Mutating a nanobody against a DUF2922 protein

The target was a DUF2922 domain-containing protein from Bacilli.

Target sequence: MTSVLEMKFEAANGKILTLSLNDPKPNLTSTDVSNAMQMIINQDVFHLDGAPLAGVKQARLIDKTITDIL

Starting nanobody (both chains are numbered sequentially): QVQLQESGGGLVQAGGSLRLSCAASGRTDSVYFMGWFRQAPGKEREFVATIRMSNGNTYYTDSVKGRFTISRDNAKNTVYLQMNSLKPDDTAVYYCAAIRLLTLFTPPDEKLYYWGQGTQVTVSS

Predicted structure:
């Protein structure tokens, strides 16, 4: 089983940035993820067409199970 | 919860200048960015400039860099857009926007943006 933490941000211009983290640490809480996303916004390192990240839009943990049938 | 009132629009010749003002009132302590968008007839509203209220950092779309300057007063309830070297392509309705901080715990019916009514800027050739 593999897991991906998908984090969606809204930039100040309304555009969406999606960042994904493979195999995040176990036992992440909603508070942990929210704080990390806020820190990413505060670090001001991602811009879309000149606009900074302005808000947390969505975060989800995606679990993938791959079963080889052949 | 946040009310915005723009002023300063008008008609100006190409190469001229205008200064827009936006006064914010109401629940201004939750405003994370204040900024300006514009919408020309038949086009989608586009981002122009914003200022991060916590530290005063400014951000611009590429087409206005070097010509427009966003700023705020010391009370942080009013933002300005100084528009220099205006071009006919800058003609639009300019909207002030207040951008709130949303977190994963913010109720889903809370809005990210609060908008003013807009002020017309017309740049003649």
């Amino acid at each position: 089983m593999t897991s991906v933490l998908e984090m969606k941000f809204e930039a100040a211009n309304g555009k969406i940035l999606t960042l994904s983290l493979n195999d995040p640490k176990p036992n992440l809480t909603s508070t942990d993820v929210s704080n990390a996303m806020q820190m990413i916004i505060n670090q001001d390192v991602f811009h879309l067409d000149g606009a900074p990240l302005a808000g947390v839009k969505q975060a989800r943990l995606i679990d993938k199970t791959i079963t080889d049938i052949l | 919860q946040v009310q915005l009132q723009e002023s300063g629009g008008g008609l100006v010749q190409a190469g001229g200048s205008l200064r827009l003002s936006c006064a914010a009132s109401g629940r201004t302590d939750s405003v994370y960015f204040m900024g300006w968008f514009r919408q020309a007839p038949g086009k989608e509203r586009e981002f122009v400039a914003t200022i991060r209220m916590s530290n005063g950092n400014t951000y611009y779309t590429d087409s206005v860099k070097g010509r427009f300057t966003i700023s705020r007063d010391n009370a942080k309830n009013t933002v300005y857009l100084q528009m220099n070297s205006l071009k006919p392509d800058d003609t639009a309705v300019y909207y002030c926007a207040a951008i709130r901080l949303l977190t994963l715990f913010t109720p889903p019916d809370e809005k990210l943006y609060y908008w003013g009514q807009g002020t017309q800027v017309t740049v003649s050739s």

Every structure and binding outcome described here comes from computational prediction, not measurement.

Next to the starting nanobody, the Y32E/Y59Q variant was predicted to bind worse. Tyr32 in CDR1 had hydrogen-bonded to the target's Gln38 and Asn42 and leaned on Ile41. Tyr59 in CDR2 had hydrogen-bonded to the target's Asp44 and packed against His47 and Pro52. The variant could not be placed reliably, perhaps because flexible polar chains replaced broad rings.

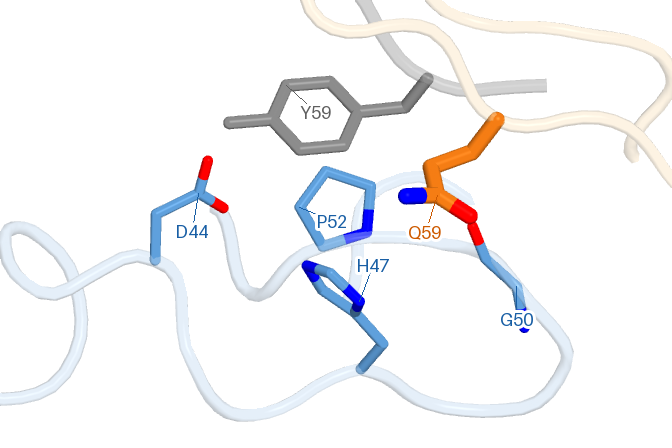
Y59Q beside the target's Asp44, His47 and Pro52, with the old side chain gray, the new one orange and target residues blue. These views use one predicted model apiece and draw its polar contacts as dashes; only those that persist from model to model count as bonds in the text.

For the Y32L/R100D/F105L/Y113L variant, predicted affinity declined. In CDR3, Arg100 had only grazed the target, but Phe105 had covered its Ser30, Thr31 and Ser34, and Tyr113 had hydrogen-bonded to the backbone of its Ala11, Ala12 and Gly14. Leucine cannot supply tyrosine's side-chain hydrogen bonds, but with no dependable complex the cause stayed open.

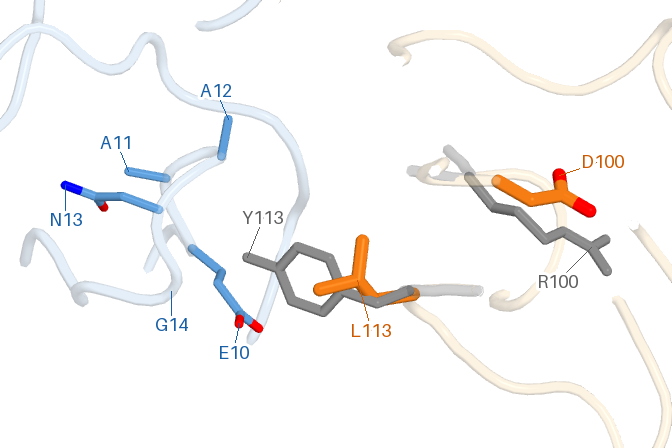
Y113L and R100D laid onto the earlier pose, with target residues Glu10 through Gly14.

All told, the T50V/L101I variant was predicted to bind no differently. Val50 in CDR2 kept threonine's contact with the target's Pro52 and added Ala12. In CDR3, Ile101 drew back from the target's Gln38, and Leu104 lost several contacts. Gains and losses may have cancelled, and the starting nanobody remained the best design so far.

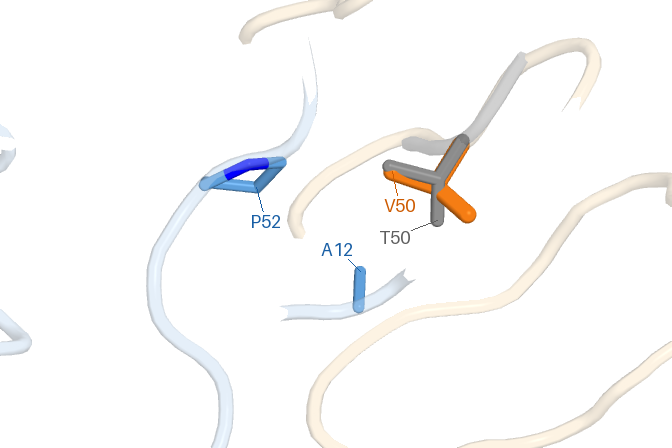
T50V with the target's Ala12 and Pro52.

Next to that design, the L102V/L112K variant was predicted to bind better. In CDR3, Val102 preserved the backbone-to-backbone hydrogen bond with the target's Val56. Lys112 still lay against the target's Glu10, as leucine had, but added a salt bridge. This charge pairing plausibly helped, although neither mutation was tested alone and Tyr113 now bonded only to the target's Ala12. Both mutations were carried forward.

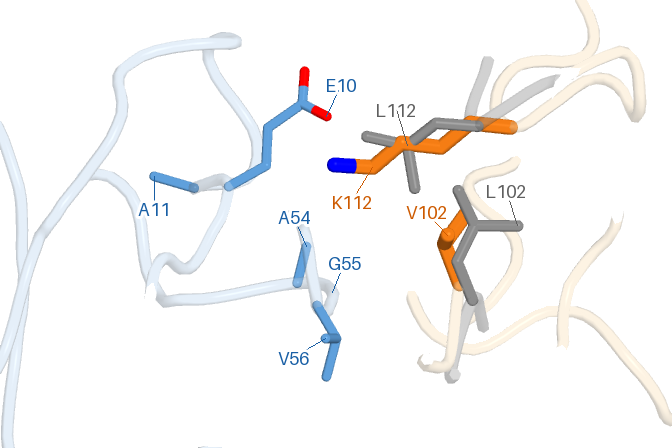
L102V and L112K with the target's Glu10, Ala54 and Val56.

For the N57S/Y59F/L104Y/Y113M variant, predicted affinity fell sharply. Asn57 in CDR2 had been peripheral, but the binder also lost the hydroxyls of Tyr59 and Tyr113. Tyrosine replaced Leu104, which had nestled against the target's Ser34, Val56, Gln58 and Ala59. No trustworthy arrangement emerged to separate these effects.

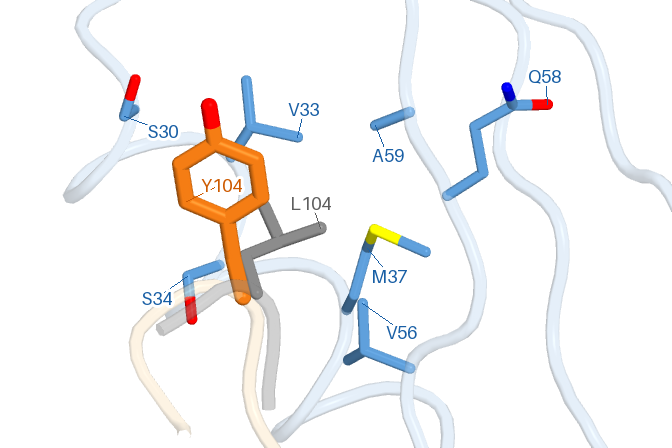
L104Y with target residues including Ser34, Met37 and Val56.

All told, the F33V/F105N variant was predicted to bind much more weakly. Phe33 in CDR1 had rested on the target's Pro52 and Ala54, and Phe105 on its Ser30 and Ser34. Both replacements offered less nonpolar surface, but the model could not settle on a complex, so the explanation remained uncertain.

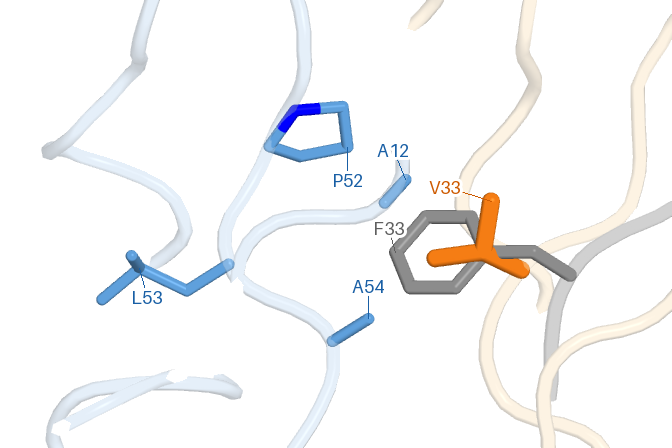
F33V with the target's Ala12, Pro52, Leu53 and Ala54.

Next to the best design so far, the T103Y/F105Y variant was predicted to bind worse. Thr103 had skimmed the target's Val56, and Phe105 had met its Ser30 and Ser34, but neither tyrosine found a lasting partner. The binder's Val102 also lost its backbone bond to Val56, suggesting that the added bulk disturbed CDR3.

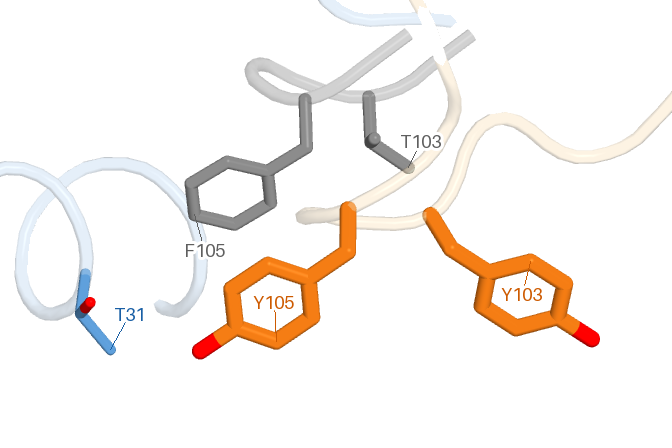
T103Y and F105Y with the target's Thr31, the old binder laid onto the new pose.

For the Y32H/Y59W variant, computed affinity declined. His32 traded tyrosine's contacts with the target's Gln38, Ile41 and Asn42 for a hydrogen bond to the Ala54 backbone. Trp59 still touched the target's Asp44 and Pro52, but lost the hydrogen bond and the His47 contact. New bonds from the binder's Asn57 and Tyr113 apparently did not compensate.

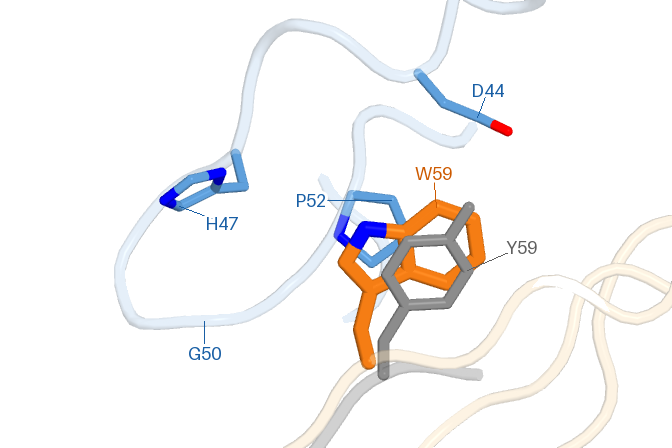
Y59W with the target's Asp44, His47, Gly50 and Pro52.

All told, the L104R/Y113V variant was predicted to bind more weakly. Arg104 left leucine's patch around the target's Val56 and hydrogen-bonded to Thr31 instead, as might be expected of a charged group avoiding a partly nonpolar surface. Val113 lost tyrosine's hold on the target's Ala12, and Val102's backbone bond disappeared too.

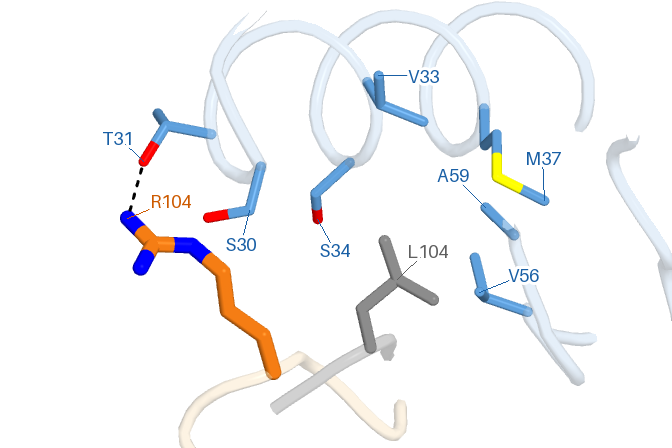
L104R with target residues including Thr31, Ser34 and Val56.

Next to the best design so far, the Y32K/I99V/L101R/L104H variant was predicted to bind far worse. The original side chains had touched the target's Ile41, Ala12, Gln38 and Val56, respectively. Most replacements were charged or polar, which could have spoiled that packing, though the binder's position was too uncertain to tell.

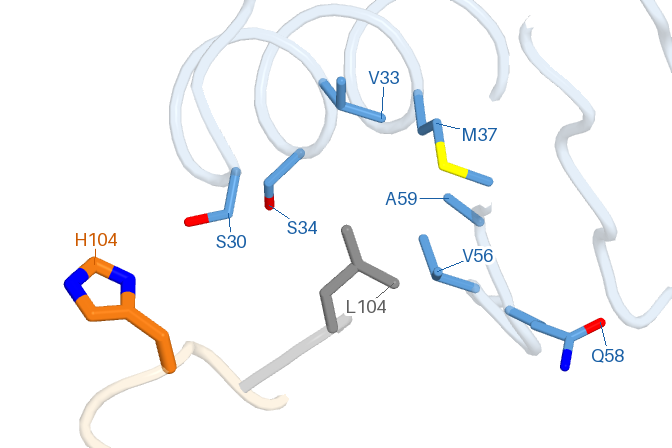
L104H laid onto the earlier pose, with target residues including Ser34, Met37 and Val56.

For the Y32F variant, predicted affinity improved. Removing the binder's hydroxyl ended the hydrogen bonds to the target's Gln38 and Asn42, while the ring stayed on Ile41 and reached Ala54. Hydrogen bonds at an interface must repay the cost of shedding water, and here a purely nonpolar ring seemed the better fit. This single mutation was kept.

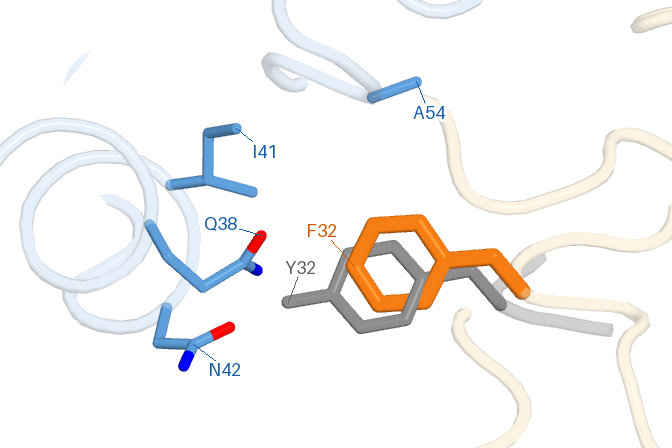
Y32F with the target's Gln38, Ile41, Asn42 and Ala54.

All told, the F33L/M53W/L104F/F105S variant was predicted to bind more strongly. Leu33 kept the target's Pro52 but released Ala54. Phe104 covered the target's Ser34, Met37, Val56 and Gln58, giving up leucine's contacts with Val33 and Ala59. Ser105 lost its predecessor's contacts, and CDR2 position 53 stayed free. The binder's Arg52 exchanged its salt bridge with the target's Asp44 for a hydrogen bond to the Asn42 backbone. These contacts did not readily explain the gain, and all four mutations were carried forward.

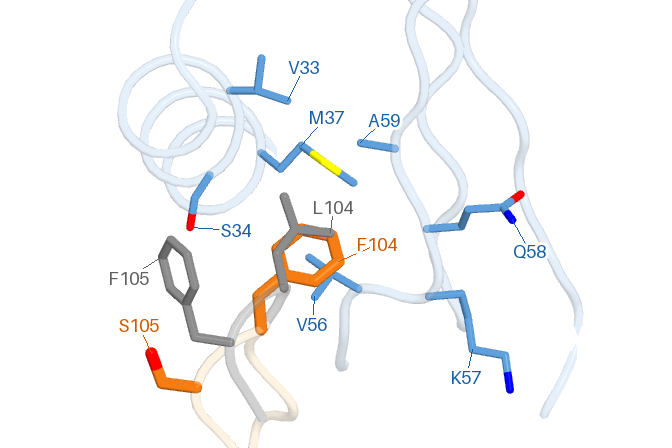
L104F and F105S with target residues including Ser34, Met37, Val56 and Gln58.

Next to that design, the R52Y/Y59N/L101Y/F104T variant was predicted to bind far worse. Tyr52 hydrogen-bonded to the target's backbone at Ile41 and Leu53, and Asn59 to its Asp44 and His47. However, the binder shifted: Tyr101 met the target's Gln38 where leucine had by now covered Ile41 and Ala54, Thr104 turned to Thr31, and Val102 lost its backbone bonds to Ala54 and Val56. New polar contacts apparently could not replace this CDR3 grip.

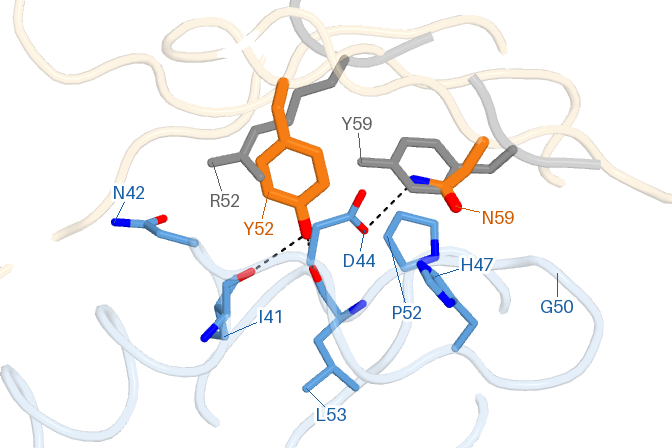
R52Y and Y59N with target residues including Ile41, Asp44, His47 and Leu53.

For the V102L/F104L variant, predicted affinity declined. With both original leucines restored, position 102 merely brushed the target strand it had bonded to, and position 104 kept only the target's Ser34. Valine's β-branched side chain favors an extended backbone, which may have helped it pair with that strand.

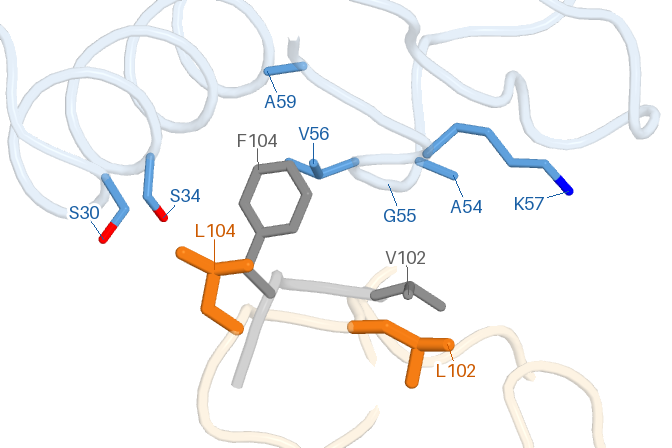
V102L and F104L with target residues including Ser34, Ala54 and Val56.

All told, the F104L/K112R variant was predicted to bind more weakly. Arg112 preserved the salt bridge to the target's Glu10, while Leu104 held Ser34 and Val56 but lost Met37 and Gln58. The missing ring was the likelier cause, although arginine's effect was not isolated.

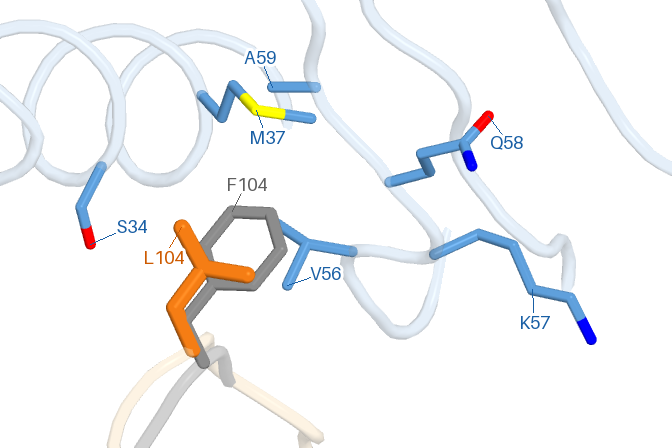
F104L with the target's Ser34, Met37, Val56 and Gln58.

Next to the best design so far, the L33Y/V102L/F104L/K112L variant was predicted to bind far worse. Tyr33 extended leucine's contact with the target's Pro52 to Leu53 and Ala54, adding a hydrogen bond. But Leu102 lost the strand pairing, Leu104 touched only the target's Ser34, and Leu112 could not form the salt bridge to Glu10. Together these CDR3 losses probably outweighed the added contact.

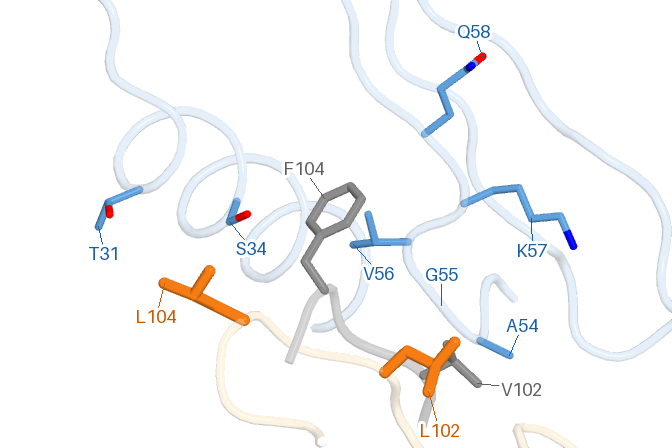
V102L and F104L with target residues including Thr31, Ser34, Ala54 and Val56.

The best design overall carried Y32F/F33L/M53W/L102V/L104F/F105S/L112K. It was predicted to bind far better than the starting nanobody, with moderate confidence in its modelled interface.

Final sequence: QVQLQESGGGLVQAGGSLRLSCAASGRTDSVFLMGWFRQAPGKEREFVATIRWSNGNTYYTDSVKGRFTISRDNAKNTVYLQMNSLKPDDTAVYYCAAIRLVTFSTPPDEKKYYWGQGTQVTVSS

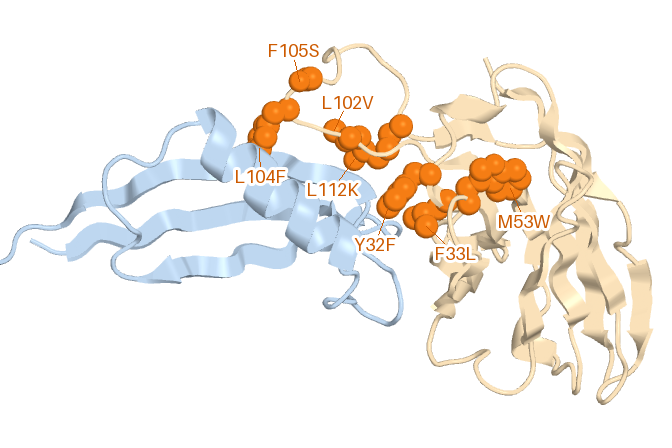
The final complex, with the target pale blue, the binder pale orange and side chains that differ from the start as orange spheres.

The predictions favored a binder that combines nonpolar packing with backbone pairing. Phe32, the best-isolated preference, joined Leu101 against the target's Ile41 and Ala54. Val102 paired with the target's backbone at Ala54 and Val56, while Phe104 covered Met37 and Val56. Leu33 rested on the target's Pro52, and framework Phe47 on its Asn13, Gly50 and Ala51.

Around this packing, the predictions favored Lys112 opposite the target's Glu10, Arg52 at its Asn42, and tyrosines at 59 and 113 for hydrogen bonds to its Asp44 and the Ala12 backbone. Designs that replaced either tyrosine, put charged or strongly polar side chains at 32 or 104, or broke the backbone pairing at 102 were all predicted to bind worse. Since those designs carried several mutations, they mark changes to be wary of without proving any single one responsible.